The target is UPF0102 protein HY044_01295 from a Patescibacteria group organism, and the binder is a nanobody of 120 residues. All structures and outcomes described here are computed predictions; none has been measured at the bench. Residues in both chains are numbered sequentially from the first residue shown, so nanobody numbers may differ from those of standard antibody schemes.

Target sequence: MKQENKLKGSKGENIARVYLQNKGYKIIDQNFENKFGELDLIMSKENTLIFIEVKLKTGDDFGSPEEMINSHKLRQIQNTGVSYLQKFPEIDNLYAQKQIDAVCIVLGPKGKVIRINHYENITF

Starting nanobody sequence: QVQLQESGGGLVQPGGSLRLSCAASGSIAGMIFNGWYRQDPGKGRELVALILIDDATKYAGSVKGRFTISRDNAKNTVYLEMSSLKPEDTAVYYCNALVRISSSSRELFWGQGTQVTVSS

Structure prediction before any mutation:
């Protein structure tokens, strides 16, 4: 169960990373965690550093991946992002803008991507 | 483990140019940024130039327009091109690299330093 969730999370992150790279985003860091939470992908585009939350559901899952993004989770990501920037001021100093995005993925049978939706700047 | 070795320092006259190199060996998977710092005797290290893996750069105000940081990924080498050198640029120059080691660990590696002396 933990192994399956880790593999599923890694698959979603790889799909999101490639998708965003094709849209001109560049990877800076990934899979950062601390006592406040986790940051899945940390990417950049132009003068903006973006914390990307990735949610993936398969055909066997109930509900949509968007339903897994709520105010409590966003607050957790924001707190972890502040901690990241405080720990790495060199990165903080290179980007004037910071934002949180989500990438929501639905997979069908055989792992085919049914849809990908990118939601920009989803903070409060 | 990443190991960094600087080279290219030396004695140069005011107005001259030098190119510093910082060659990385070992696994550099997970590289986040490289930097050049300099240090006068008895003082702390000061940031000179920084380059992130996405090629975003930042320079200290005292070197902006005179120094250029760049990276050659094929050679795993970071460069500092220094021009219009002044006596106040005299220092030991250090390179570093921030590397992601695991989900909870990033590690900063330093080189041993190379001396730059600007004197007539």
């Amino acid at each position: 169960m933990k192994q399956e969730n880790k593999l599923k999370g890694s698959k979603g992150e790889n799909i999101a990373r490639v998708y965003l790279q094709n849209k001109g985003y560049k990877i800076i860091d990934q899979n950062f965690e601390n006592k406040f939470g986790e940051l899945d992908l940390i990417m950049s585009k132009e003068n903006t550093l973006i914390f990307i939350e990735v949610k993936l559901k398969t055909g066997d899952d109930f509900g949509s991946p968007e339903e897994m993004i709520n105010s409590h989770k966003l607050r957790q990501i924001q707190n972890t992002g502040v901690s990241y920037l405080q720990k790495f001021p060199e990165i903080d100093n290179l980007y004037a803008q910071k934002q949180i995005d989500a990438v929501c993925i639905v997979l069908g049978p055989k792992g085919k991507v049914i849809r990908i939706n990118h939601y920009e700047n989803i903070t409060f | 483990q990443v190991q960094l070795q600087e080279s290219g320092g030396g004695l140069v006259q005011p107005g001259g140019s030098l190119r510093l190199s910082c060659a990385a060996s070992g696994s550099i998977a997970g590289m986040i940024f490289n930097g050049w710092y300099r240090q006068d005797p008895g003082k702390g290290r000061e940031l000179v130039a920084l380059i992130l893996i996405d090629d975003a750069t930042k320079y200290a105000g005292s070197v902006k327009g005179r120094f250029t940081i760049s990276r050659d990924n094929a050679k795993n080498t970071v460069y500092l091109e220094m021009s219009s050198l002044k006596p106040e640029d005299t220092a030991v120059y250090y390179c570093n690299a921030l590397v992601r080691i695991s989900s909870s660990s990033r590690e900063l590696f330093w080189g041993q330093g190379t001396q730059v002396t600007v004197s007539s």

The starting design sits across two neighbouring features of the target: the strand segment K26–E33 and the helix carrying E90, I91 and L94, with F88 and Y95 in the adjoining loops. From CDR1, binder I32 packs against target D29 and I91, and F33 against E90. In CDR2, L50, L52, I53 and K58 lie mostly against nonpolar target side chains, while D54 forms hydrogen bonds with S44 and Y95. CDR3 supplies much of the polar contact: binder R100 and R106 both form salt bridges with target D29, and S103 pairs with E33. This is the first working design.

**Variant 1: R106E**

The mutation R106E replaces a positive side chain in CDR3 with a negative one. In the working design, R106 forms a salt bridge with target D29, hydrogen-bonds to the backbone of Q30 and packs against F32 and F88. Relative to the working design, R106E is predicted to make the nanobody a far poorer binder of the target. The model finds no reliable placement for the variant, so no new contacts can be read. A likely reason is charge: glutamate would repel D29 where arginine attracts it. The working design is unchanged.

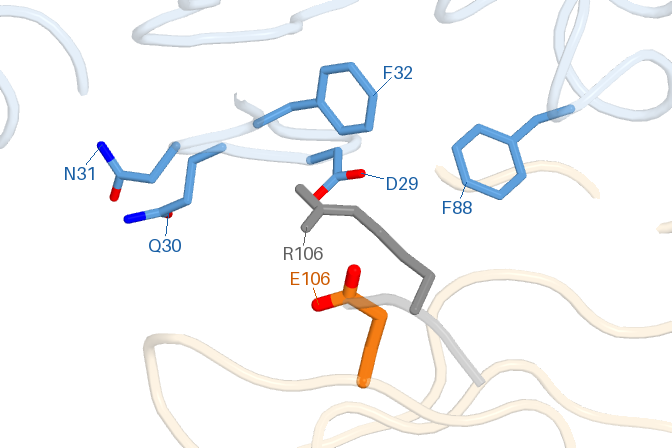
R106E in binder CDR3, with the old side chain in gray, the new one in orange and target residues D29, Q30, N31, F32 and F88 in blue, the variant laid onto the earlier design's pose. In every panel, a dashed line is a polar contact in that particular model; the discussion ignores those that don't recur across predictions.

**Variant 2: I32F**

I32F exchanges a branched aliphatic residue in CDR1 for a larger aromatic one. I32 packs against target D29 and I91, between the strand and the helix. I32F is worth a look because it is predicted to impair binding to the target, and by a large margin. Again the variant has no dependable pose, which leaves its contacts unknown. The extra bulk of phenylalanine may not fit this position. I32 is retained.

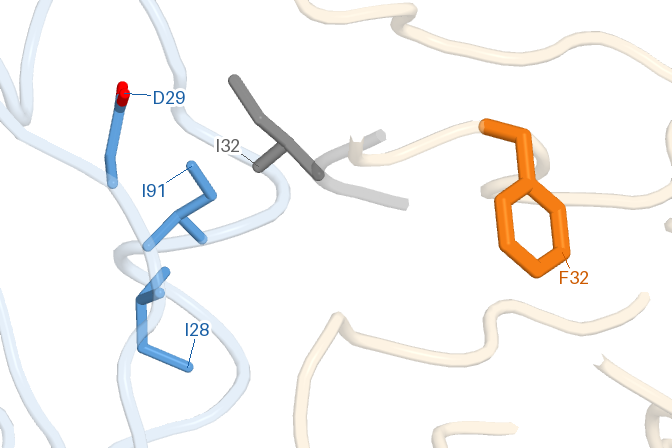
I32F in binder CDR1, laid onto the earlier design's pose, with target residues I28, D29 and I91.

**Variant 3: K58G**

K58G removes an entire side chain near the end of CDR2. The lysine packs against target L94, a nonpolar residue on the helix. Predicted affinity for the target after K58G: greatly improved. G58 keeps only a marginal contact with L94, and binder I32 no longer packs against target I91. The gain therefore comes despite fewer listed contacts, which do not explain it. One possibility is that a charged side chain is poorly suited to a leucine surface. K58G is carried forward into the working design.

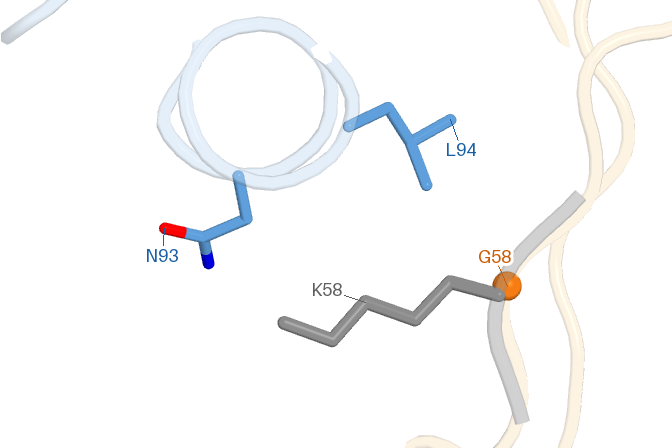
K58G in binder CDR2, with target residues N93 and L94.

**Variant 4: S103G**

S103G trims a small polar side chain in CDR3 to hydrogen. S103 packs against target E33 and shares a backbone-to-backbone hydrogen bond with it. Under S103G, binding to the target is predicted to be worse. The backbone hydrogen bond survives, but the packing against E33 is gone. The loss of that side-chain contact plausibly accounts for the decline, although glycine may also loosen the loop. S103 stays in the working design.

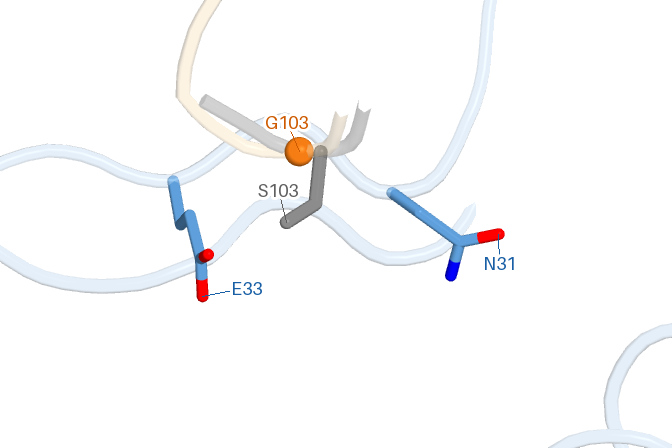
S103G in binder CDR3, with target residues N31 and E33.

**Variant 5: R106E, with K58G in place**

The charge reversal R106E is tried again, now in the background that contains K58G. R106 still makes its salt bridge with target D29, its hydrogen bond to the Q30 backbone and its packing against F32 and F88. Here R106E is predicted to lower binding, once more by a large margin. The model again gives no trustworthy pose. The result agrees with the earlier inference that a negative charge is unwelcome beside D29, and K58G does not rescue it. R106 is kept.

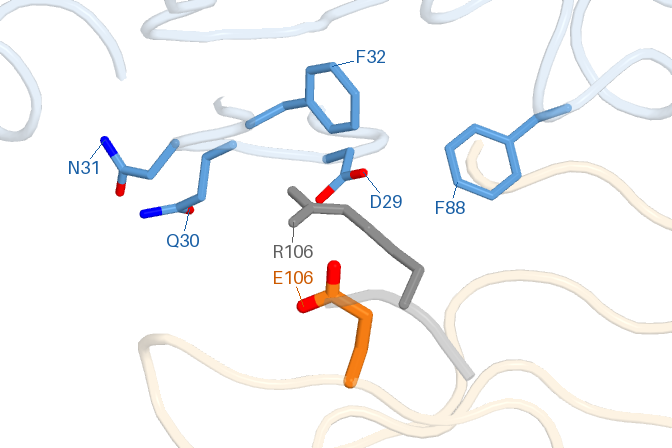
R106E in binder CDR3 in the K58G background, laid onto the earlier design's pose, with target residues D29, Q30, N31, F32 and F88.

**Variant 6: D54L**

D54L replaces an acidic CDR2 residue with a nonpolar one of similar size. D54 packs against target K26 and I28 and hydrogen-bonds to S44 and Y95. Relative to the working design, D54L is predicted to make the nanobody a much poorer binder of the target. L54 packs against K26 and I27 but forms no hydrogen bonds, and neighbouring contacts go too: L52 leaves I91 and I53 leaves I28. Leucine probably fails because it cannot replace the polar interactions of aspartate. D54 remains.

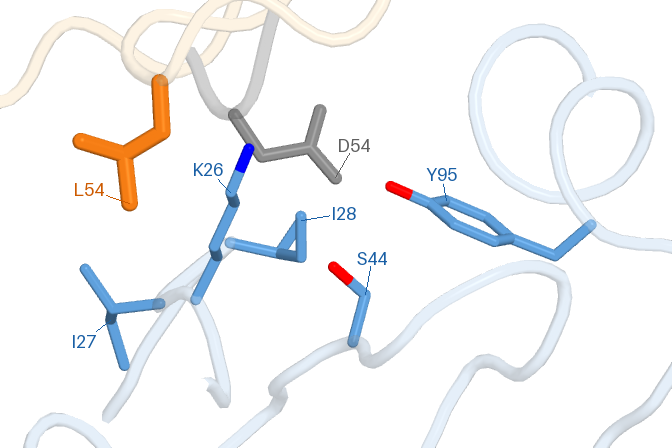
D54L in binder CDR2, with target residues K26, I27, I28, S44 and Y95.

**Variant 7: L108Y**

L108Y introduces an aromatic ring with a hydroxyl group late in CDR3. L108 has no consistent contact with the target. L108Y is worth a look because it is predicted to improve binding to the target. Y108 packs against target E90 and hydrogen-bonds to it, while binder L52 gives up its contact with I91. The new polar contact with E90 is the likely source of the gain. The working design now carries K58G/L108Y.

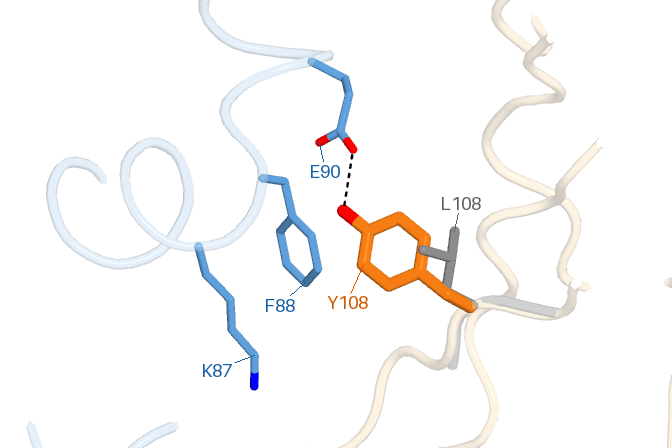
L108Y in binder CDR3, with target residues K87, F88 and E90.

**Variant 8: R106W**

R106W substitutes a large, neutral aromatic side chain for the arginine. As before, R106 joins a salt bridge to D29 with a hydrogen bond to the Q30 backbone and packing against F32 and F88. Predicted affinity for the target after R106W: greatly reduced. W106 packs against target D29, F32 and F88 and hydrogen-bonds to D29, so contact remains extensive. What disappears is the positive charge and the bond to Q30, which suggests that packing alone is no substitute. The working design keeps R106.

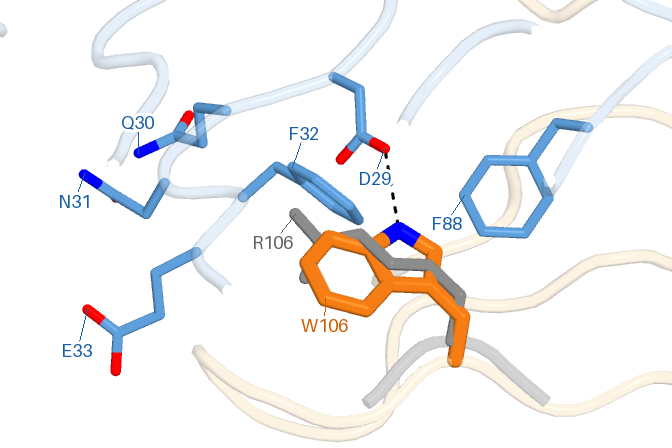
R106W in binder CDR3, with target residues D29, Q30, N31, F32, E33 and F88.

**Variant 9: L52R**

L52R puts a long, charged side chain in the middle of CDR2. L52 packs against target I28, L94 and Y95. Under L52R, binding to the target is predicted to be far worse. R52 touches the same three residues and adds hydrogen bonds to S44 and Y95. However, binder I53 and D54 lose their packing against I28, and D54 loses its hydrogen bond to Y95. A bulky charge among nonpolar residues seems to disturb its neighbours more than its own contacts repay. L52 is retained for now.

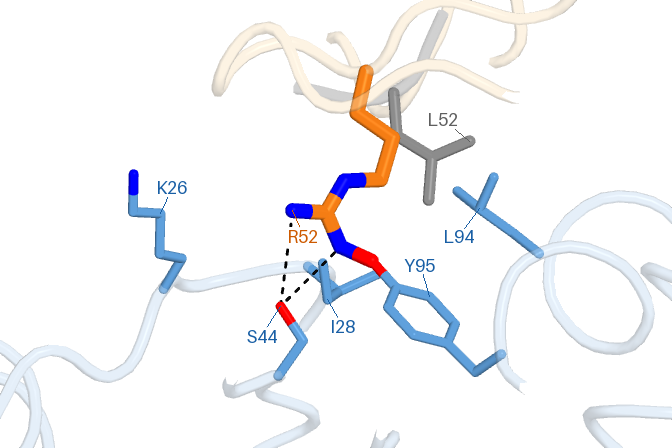
L52R in binder CDR2, with target residues K26, I28, S44, L94 and Y95.

**Variant 10: I32A**

I32A shortens the CDR1 isoleucine to a methyl group. In the current background, I32 packs against target D29. Here I32A is predicted to lower binding by a large margin. No convincing pose emerges, so the contacts of A32 cannot be described. Alanine is probably too small to fill the space; since phenylalanine also fails here, the position appears sensitive to size in both directions. I32 stays.

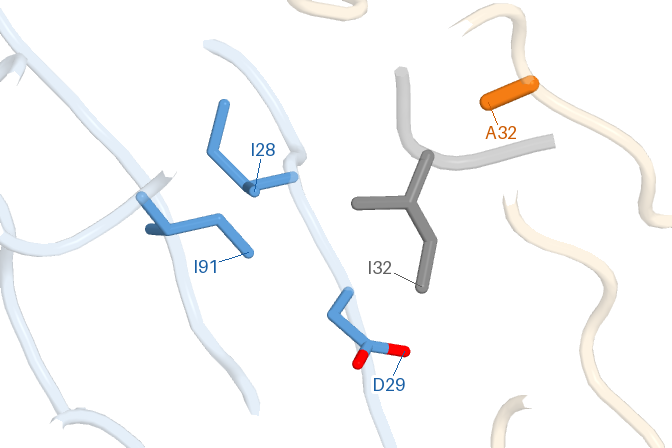
I32A in binder CDR1, laid onto the earlier design's pose, with target residues I28, D29 and I91.

**Variant 11: Y108F**

Y108F removes only the hydroxyl group from the tyrosine. Y108 packs against target E90 and hydrogen-bonds to it. Relative to the working design, Y108F is predicted to make the nanobody a poorer binder of the target. F108 makes only slight contact with E90, and the hydrogen bond is absent. Because the ring is preserved, the hydroxyl appears to matter, presumably through its polar contact with the glutamate. Y108 is kept.

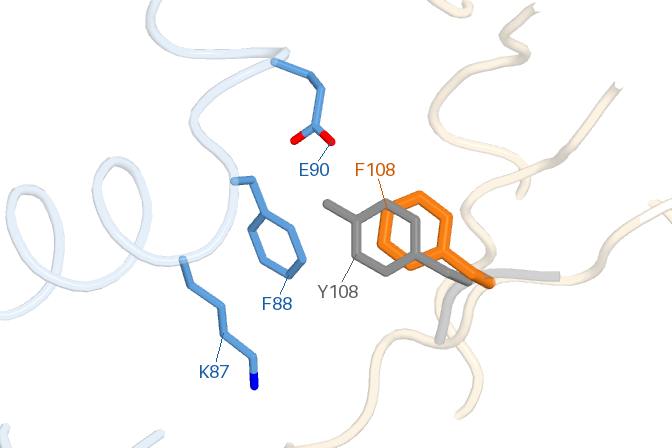
Y108F in binder CDR3, with target residues K87, F88 and E90.

**Variant 12: L52A**

L52A cuts the central CDR2 leucine back to a methyl group. L52 packs against target I28, L94 and Y95. L52A is worth a look because it is predicted to improve binding to the target. A52 only grazes L94 and Y95, but its neighbours gain: I32 packs against I91, and both D54 and A56 pack against Y95. A smaller residue may let the surrounding side chains settle closer to the target. The working design becomes K58G/L108Y/L52A.

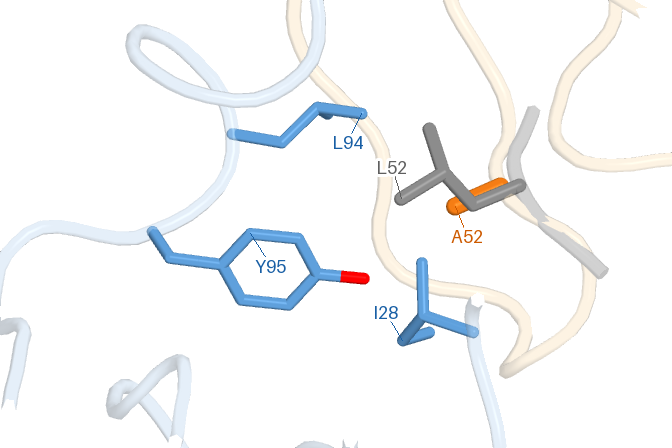
L52A in binder CDR2, with target residues I28, L94 and Y95.

**Variant 13: R100Y**

R100Y exchanges a charged CDR3 residue for a neutral aromatic one. R100 forms a salt bridge with target D29 and packs against Q30. Predicted affinity for the target after R100Y: essentially unchanged. Y100 has only weak contact with D29, Q30 and N31, and binder I32 loses its packing against I91. The contacts alone would suggest a loss, so they do not explain the result. Perhaps R106, which also pairs with D29, makes the second arginine less necessary. The working design keeps R100.

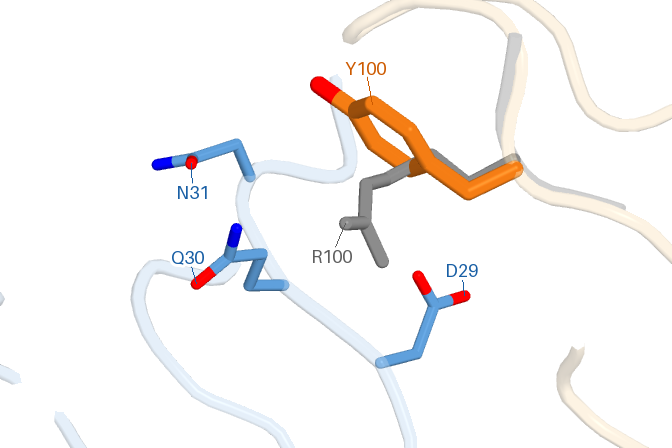
R100Y in binder CDR3, with target residues D29, Q30 and N31.

**Variant 14: A56S**

A56S adds a single hydroxyl group in CDR2. A56 packs against target Y95. Under A56S, binding to the target is predicted to be about the same. S56 packs against Y95 as alanine does and gains no hydrogen bond, which fits the lack of change. A56 is retained.

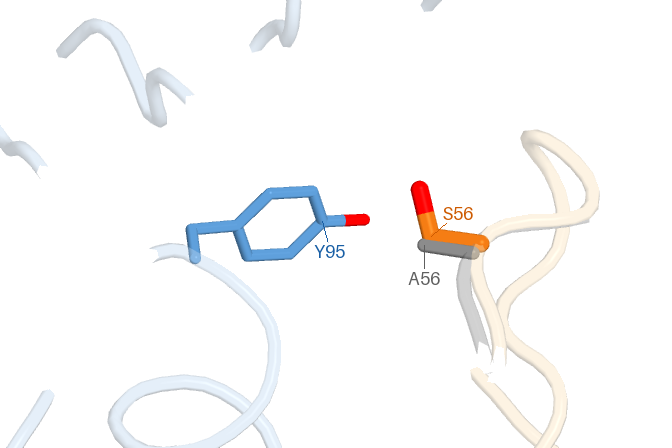
A56S in binder CDR2, with target residue Y95.

**Variant 15: Y108K**

Y108K replaces the tyrosine with a long, positively charged side chain. Y108 packs against target F88 and E90 and hydrogen-bonds to E90. Here Y108K is predicted to keep binding about level. K108 forms a salt bridge with E90, but the packing against F88 and E90 is lost, as is the contact between binder I32 and target I91. The new charge pairing may offset those losses. Y108 remains in the working design.

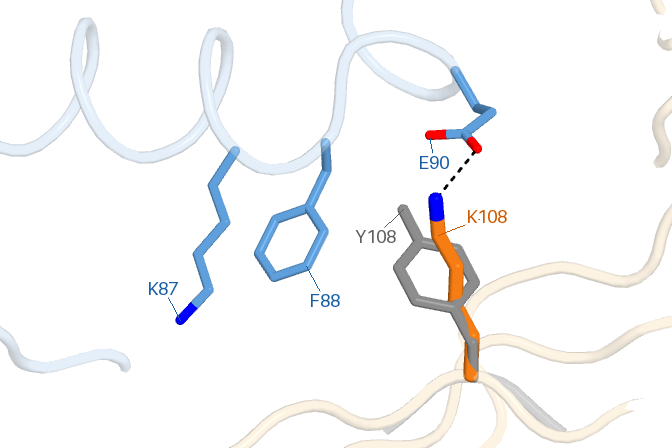
Y108K in binder CDR3, with target residues K87, F88 and E90.

**The final design**

The best design overall is the starting nanobody with K58G/L108Y/L52A, predicted to bind far better than the original.

Final nanobody sequence: QVQLQESGGGLVQPGGSLRLSCAASGSIAGMIFNGWYRQDPGKGRELVALIAIDDATGYAGSVKGRFTISRDNAKNTVYLEMSSLKPEDTAVYYCNALVRISSSSREYFWGQGTQVTVSS

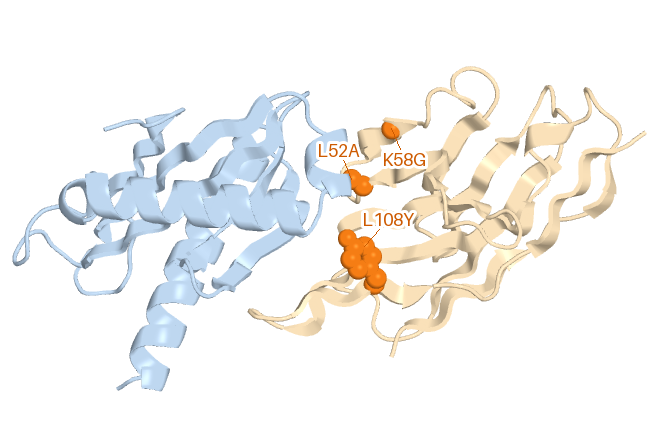
The whole final complex, with the target in pale blue, the binder in pale orange and the side chains that differ from the start as orange spheres.

**What this target favors in a binder**

The predictions favor a binder that meets the acidic D29 with positive charge. Position 106 is the clearest case: arginine outperforms both glutamate and tryptophan there, whereas R100 can become tyrosine at little predicted cost. Position 108 favors a side chain that can make a polar contact with E90; tyrosine and lysine serve about equally, while phenylalanine is weaker.

In CDR1, position 32 favors isoleucine over both a larger and a smaller nonpolar residue. In CDR2, D54 should keep its polar contacts with S44 and Y95, which leucine cannot make. Position 52 favors a small, nonpolar residue and strongly disfavors arginine, even though arginine gains hydrogen bonds of its own. Glycine is preferred to lysine at position 58, for reasons the contacts leave open, and serine to glycine at position 103, beside E33. Position 56 tolerates alanine or serine. Above all, the predictions advise against negative charge near D29, and against judging a mutation by its own contacts without checking what its neighbours lose or gain.